Student: The target is alkyl hydroperoxide reductase E from Micrococcales: MALENDTQAPDFELPNQFGEPVRLSDFRGRKAVALVFFPLAFSGTCTGELCELRDNLSIFEDAEVELIGVSVDSKWALRAWSETQGYGFQLLADFWPHGAVAKDYGVFLDERGFANRATFVIDEDGVIRASFISAPGEARPLAAYRTALEQLAARRALSN

The starting minibinder is: SEEEELEALLLLEELGVGKIKKASEKEMEEVKSNLRTLFRKLRKMRPEFTDEEIRELVQQQLDLFIGLYNEDENQ

A model of the two together, with the target as the first chain:
Amino acid sequence: MALENDTQAPDFELPNQFGEPVRLSDFRGRKAVALVFFPLAFSGTCTGELCELRDNLSIFEDAEVELIGVSVDSKWALRAWSETQGYGFQLLADFWPHGAVAKDYGVFLDERGFANRATFVIDEDGVIRASFISAPGEARPLAAYRTALEQLAARRALSN
Amino acid sequence: SEEEELEALLLLEELGVGKIKKASEKEMEEVKSNLRTLFRKLRKMRPEFTDEEIRELVQQQLDLFIGLYNEDENQ
Repeated sequence: MALENDTQAPDFELPNQFGEPVRLSDFRGRKAVALVFFPLAFSGTCTGELCELRDNLSIFEDAEVELIGVSVDSKWALRAWSETQGYGFQLLADFWPHGAVAKDYGVFLDERGFANRATFVIDEDGVIRASFISAPGEARPLAAYRTALEQLAARRALSN
Repeated sequence: SEEEELEALLLLEELGVGKIKKASEKEMEEVKSNLRTLFRKLRKMRPEFTDEEIRELVQQQLDLFIGLYNEDENQ
């Protein structure tokens, strides 16, 4: 079951497509994170989604949010894909143990062997402030990302 | 080359691309095209990789496509 808003996001350390370790807790006190789980590299639906994010990175940059993708692919497959498509954001390999981070977030599809299309917006204190999910065959629309960033902004205002 | 294309095609068949049962003809061609792209990029990015290492990575990707197309959405 996917994690609820106002829950502490589980920490993790995963390699990005270049083999560099990335920890969620490295963003604590620095930036919010939009954590974008997806089924697999090279699929048509995933490619369409991440190309749309690539073409609209300013909505995340303007909100001081780090956009990060996560799938069960190896770092080598993720790098090959990101170079082919020109993605300018990090992709993390939830490869081994297979889907362990997706399982901690409650978004791993056991019978499919990969993560669902789930996005979590995690604030600077590591707390989930917005989330949305599409079925594996349905792209997440850009409007859903904008709505989630508005929810983050509203929560940031309350924390003053 | 024609020889390289034949080798890639034979590799995909050996790895079990035919196990994908629920993909349309267009979807199957897309999977094959994407796996060949992965194969070529791995060769370029890591020329030190052995054929076995590349085969294993391509196999891993094919297994995910098998999971994508052969699982029922609602059973």

Where do they meet?

Tutor: Binder helix 2 lies against target Phe42 and the helix bearing Trp76 and Ala80. Binder helix 3 follows target loops containing Leu40, Val72, Asp73 and Arg112. All structures and outcomes here are computed, not measured, and real binding may differ.

Student: Binder Gln61 hydrogen-bonds to target Asp73 and the Ala41 backbone, while Glu71 touches target Arg112. Does Gln61Met/Glu71Tyr bind better or worse than the start?

Tutor: Far worse, in the prediction. No reliable pose emerges. Methionine cannot replace glutamine's hydrogen bonds, which may be why.

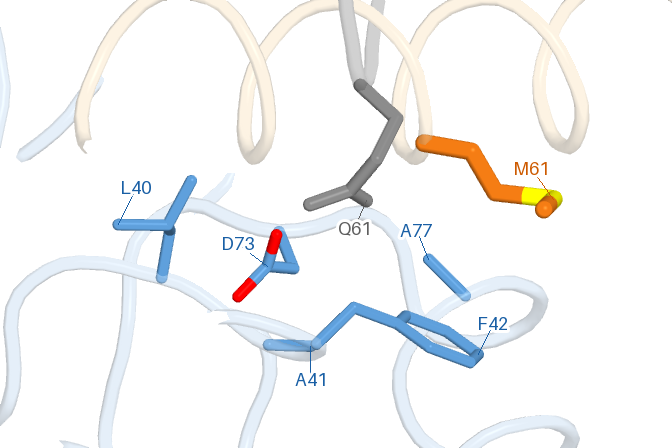
Gln61Met overlaid on the earlier pose, with the old side chain gray, the new orange, and target residues, including Ala41 and Asp73, blue. The close-ups each come from a single predicted structure, whose polar contacts are dashed; the text follows the consensus of the predictions, so the two can differ.

Student: Binder Gln60 rests on target Phe95. Does Gln60His damage binding?

Tutor: No, predicted binding improves, making this the incumbent, the design to build on and beat. Histidine keeps that contact, and its ring may suit an aromatic neighbor.

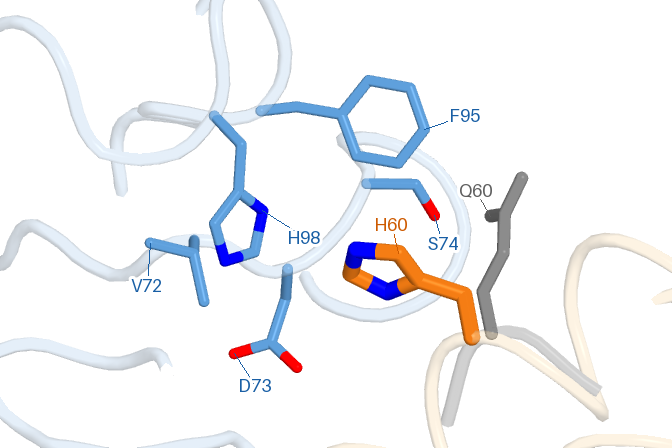
Gln60His near target Val72, Phe95 and His98.

Student: Binder Ala23, in a loop, has no consistent target contact. Is Ala23Pro a poorer binder?

Tutor: Yes, it is predicted to be far poorer, with no dependable placement. Contacts don't explain this; proline may distort the fold.

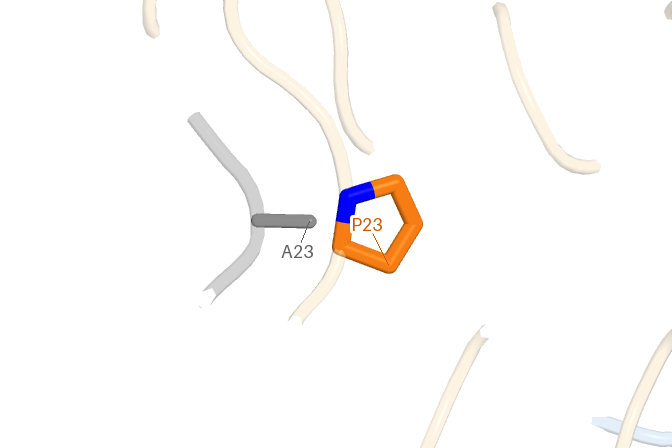
Ala23Pro, with no target residue nearby.

Student: Binder Lys41 lies against target Ala80. How would Lys41Val change engagement?

Tutor: Modelled engagement weakens sharply, and the pose is uncertain. Short, branched valine may lack reach and suit the helix poorly.

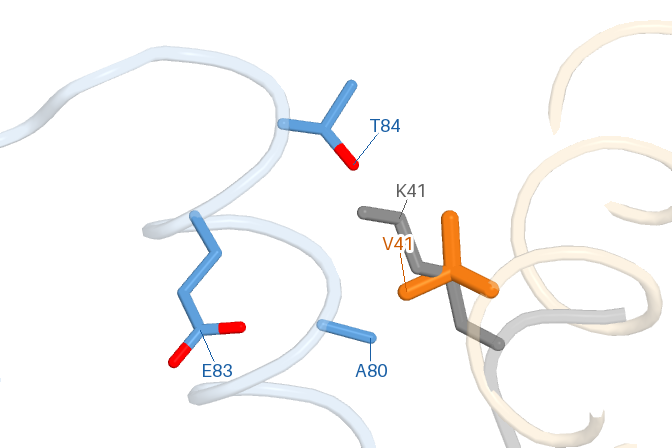
Lys41Val near target Ala80, Glu83 and Thr84.

Student: Binder Gln61 bonds to target Ala41 and Asp73, and Gly67's backbone to target Arg112. Is Gln61Tyr/Gly67Val better or worse?

Tutor: Much worse, by prediction, without a convincing arrangement. Either larger side chain could crowd the target's loops.

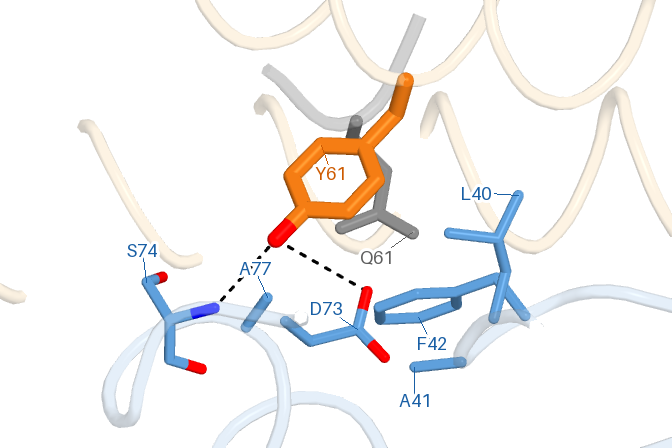
Gln61Tyr near target Ala41, Phe42 and Asp73.

Student: Binder Lys41 meets target Ala80, and Leu64 nestles against target Leu40, Val72 and Phe114. Does Lys41His/Leu64Met harm binding?

Tutor: Yes, expected binding suffers greatly. With no trustworthy pose and two substitutions, the cause is unresolved.

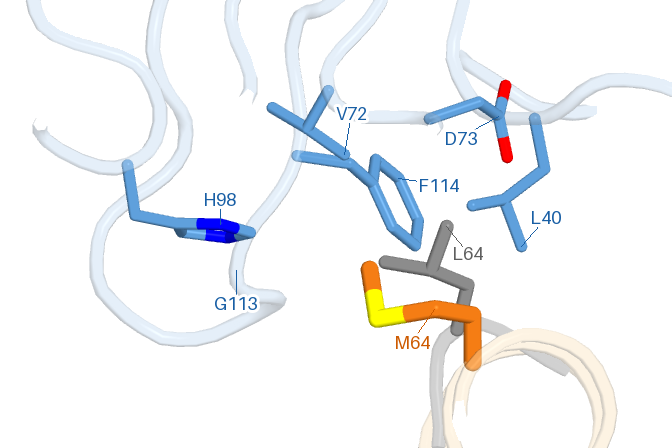
Leu64Met near target Leu40, Val72 and Phe114.

Student: Binder Phe49 touches target Trp76, and Glu71 now forms a salt bridge with target Arg112. Is Phe49Ile/Glu71Tyr a poorer binder?

Tutor: No, it is predicted to be better and becomes the incumbent. Tyr71 lies against target Arg112, perhaps favoring ring-to-cation contact. Ile49 has no stable partner, but binder Leu42 reaches target Trp76. Neither substitution earns sole credit.

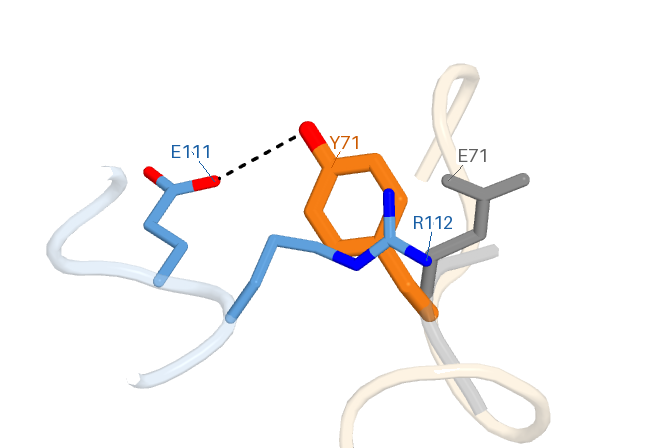
Glu71Tyr near target Glu111 and Arg112.

Student: Binder Leu42 meets target Trp76, while Leu68 touches target Phe114 and bonds through its backbone to target Arg112. How would Leu42Phe/Leu68Val affect engagement?

Tutor: Computed engagement falls steeply. Those contacts persist, with Phe42 of the binder adding target Ala77 and Val68 adding target Leu40, so contacts don't explain the drop.

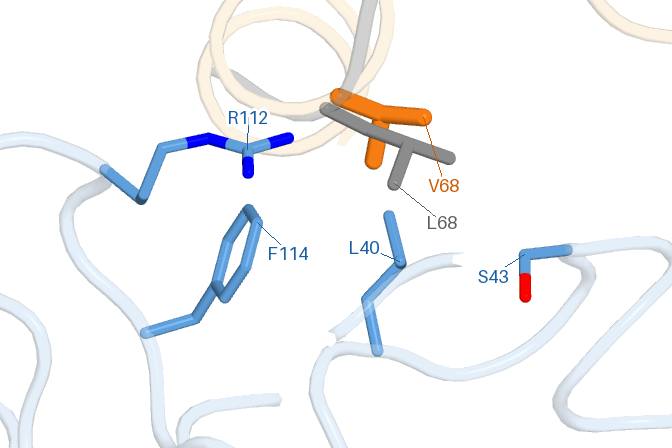
Leu68Val near target Leu40, Arg112 and Phe114.

Student: Binder Lys41 touches target Ala80 and currently pairs with Glu83, while binder Leu57 meets target Trp76. Is Lys41Arg/Leu57Thr better or worse?

Tutor: Better, by prediction, and both carry forward. Arg41 keeps target Ala80 and trades the salt bridge for a hydrogen bond to target Thr84. Thr57 meets target Ala77, and binder Glu48 gains target Trp76 and Arg79. The pair may seat the binder better along this helix.

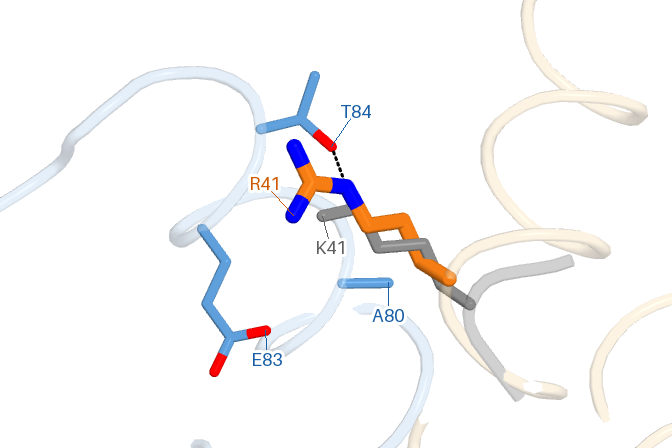
Lys41Arg near target Ala80, Glu83 and Thr84.

Student: Binder Leu42 touches target Trp76, and Leu64 covers target Leu40 and Val72. Does Leu42Phe/Leu64Gly damage binding?

Tutor: Yes, severely, in the model. The phenylalanine again adds target Ala77, while Gly64 only grazes target Leu40 and Phe114. Lost hydrophobic packing is plausible, though Leu42Phe may contribute.

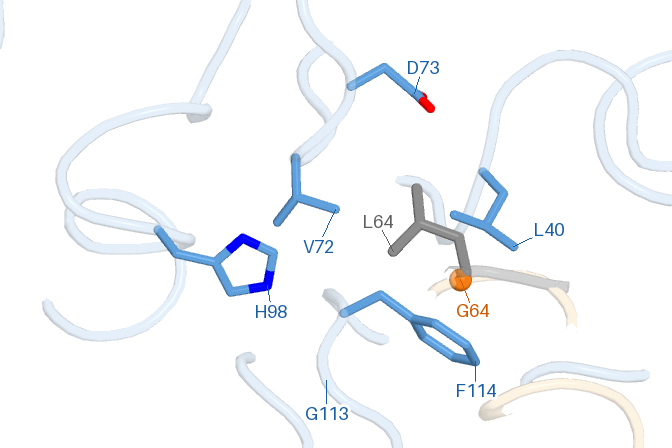
Leu64Gly near target Leu40, Val72 and Phe114.

Student: Is Leu64Glu, replacing that same leucine alone, a poorer binder?

Tutor: Yes, it is predicted to be poorer. Glutamate still touches target Leu40 and Val72 but probably repels nearby Asp73. Hydrogen bonds from binder His60 and Gly67 also disappear.

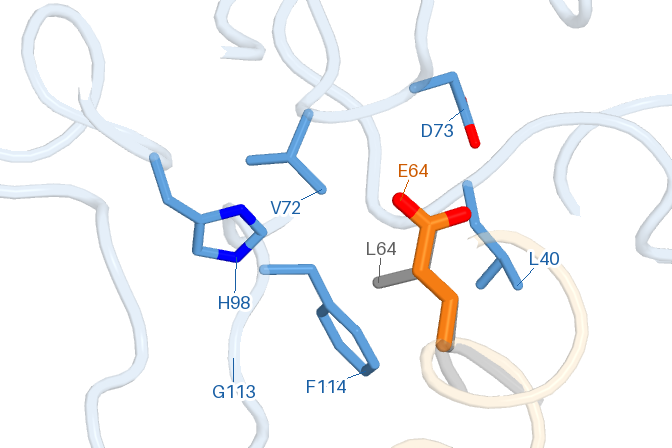
Leu64Glu near target Leu40, Val72 and Asp73.

Student: Binder Glu48 leans on target Trp76 and forms a salt bridge with Arg79. How would Glu48Asp change engagement?

Tutor: It weakens predicted engagement. Both contacts vanish, probably because aspartate is too short, despite having the same charge.

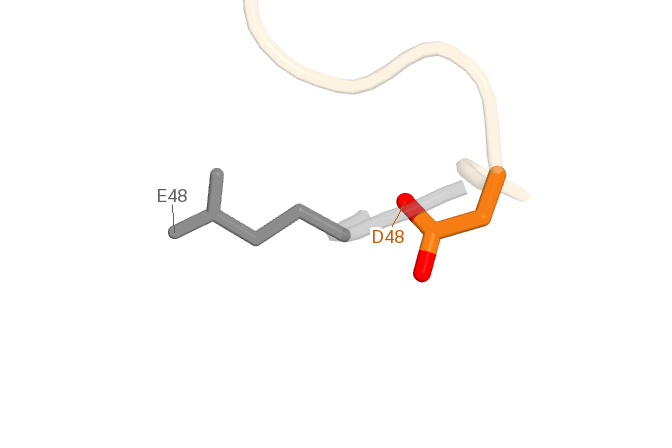
Glu48Asp, with the old binder overlaid on the new pose and no target residue close enough to draw.

Student: Binder Arg41 contacts target Ala80 and Thr84, and Ile49 now touches target Trp76. Is Arg41Ile/Ile49Lys better or worse?

Tutor: Far worse, as modelled. Ile41 keeps only target Ala80, Lys49 finds no lasting partner, and binder Glu48 disengages. Either substitution might loosen the hold on the target helix.

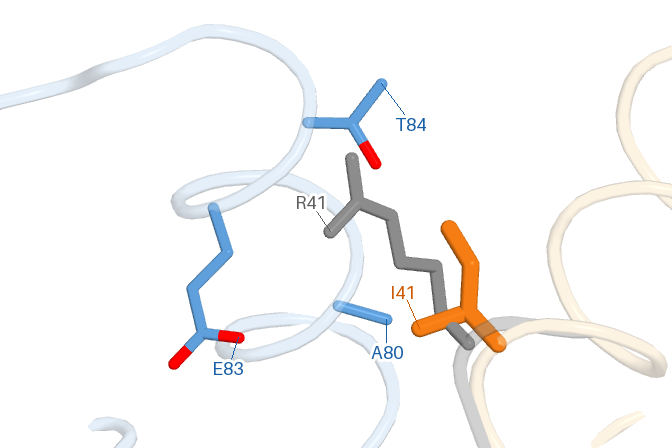
Arg41Ile near target Ala80, Glu83 and Thr84.

Student: Binder Met45 spans target Trp76, Arg79 and Ala80, while terminal Gln75 brushes target Glu111. Does Met45Glu/Gln75Tyr hurt binding?

Tutor: Yes, predicted binding suffers. Glu45 keeps target Trp76 and pairs with Arg79, but loses Ala80 and approaches negative Glu83, which may outweigh the new salt bridge. Binder Tyr75 makes no consistent contact.

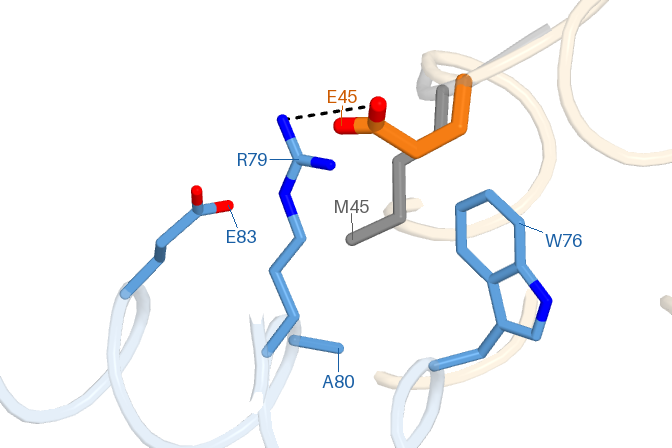
Met45Glu near target Trp76, Arg79 and Glu83.

Student: Binder Ile49 meets target Trp76, while His60 touches target Phe95 and now hydrogen-bonds to the Val72 backbone. Is Ile49Leu/His60Glu a poorer binder?

Tutor: Yes, far poorer by prediction, with no settled pose. An acid near target Asp73 may be unfavorable, but neither substitution is isolated.

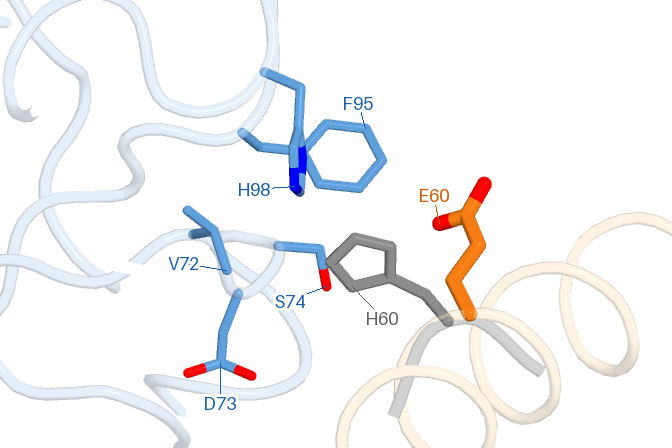
His60Glu near target Val72, Asp73 and Phe95.

Student: Binder Leu68 contacts target Phe114 and Arg112. How would Leu68Tyr alter engagement?

Tutor: Expected engagement is about unchanged, so the incumbent stays. Tyrosine keeps both, adds target Leu40 and Pro136, and hydrogen-bonds to that proline's backbone. Extra contacts need not bring improvement.

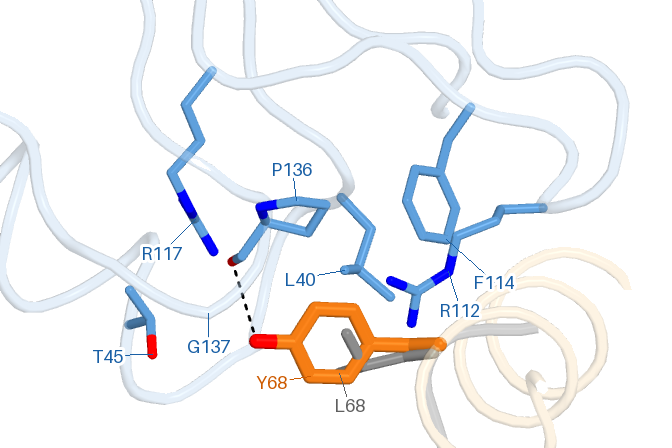
Leu68Tyr near target Leu40, Phe114 and Pro136.

Student: Binder Thr37 rests on target Phe42, and Leu64 on target Leu40 and Val72. Is Thr37Ser/Leu64Lys better or worse?

Tutor: Predicted binding is far worse. Ser37 only skims target Phe42 and Thr84. Lys64 keeps target Leu40 and forms a salt bridge with Asp73, but loses Val72. Charge pairing apparently cannot repay the lost packing.

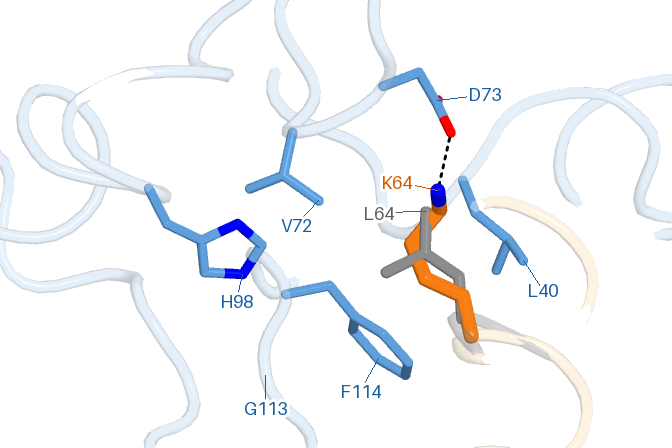
Leu64Lys near target Leu40, Val72 and Asp73.

Student: Which design ranks highest overall?

Tutor: The one carrying Lys41Arg/Phe49Ile/Leu57Thr/Gln60His/Glu71Tyr, predicted to bind far better than the start, with a confidently modelled interface: SEEEELEALLLLEELGVGKIKKASEKEMEEVKSNLRTLFRRLRKMRPEITDEEIRETVQHQLDLFIGLYNYDENQ

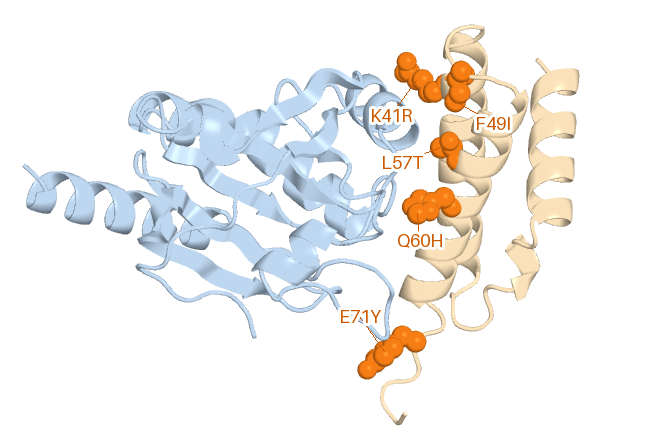
The final complex, with the target pale blue, the binder pale orange, and side chains that differ from the start as orange spheres.

Student: What does this target want from a binder?

Tutor: Along the target's loops, the predictions favor hydrophobic binder Leu64 and Phe65 over target Leu40, with leucine or tyrosine at 68. Around them, binder Gln61 supplies hydrogen bonds, and the His60 and Tyr71 rings meet target Phe95 and Arg112. Binder Asn34, Thr37 and Leu38 surround target Phe42.

Along the target's helix, they favor long side chains in binder Arg41, Met45 and Glu48, with nonpolar Leu42 and Ile49 against target Trp76.

They disfavor charge at binder position 64, shortening at 48, valine at 41 and proline at 23. Paired substitutions also suggest, less certainly, avoiding acids at 45 and 60, phenylalanine at 42, glycine at 64, and replacing Gln61.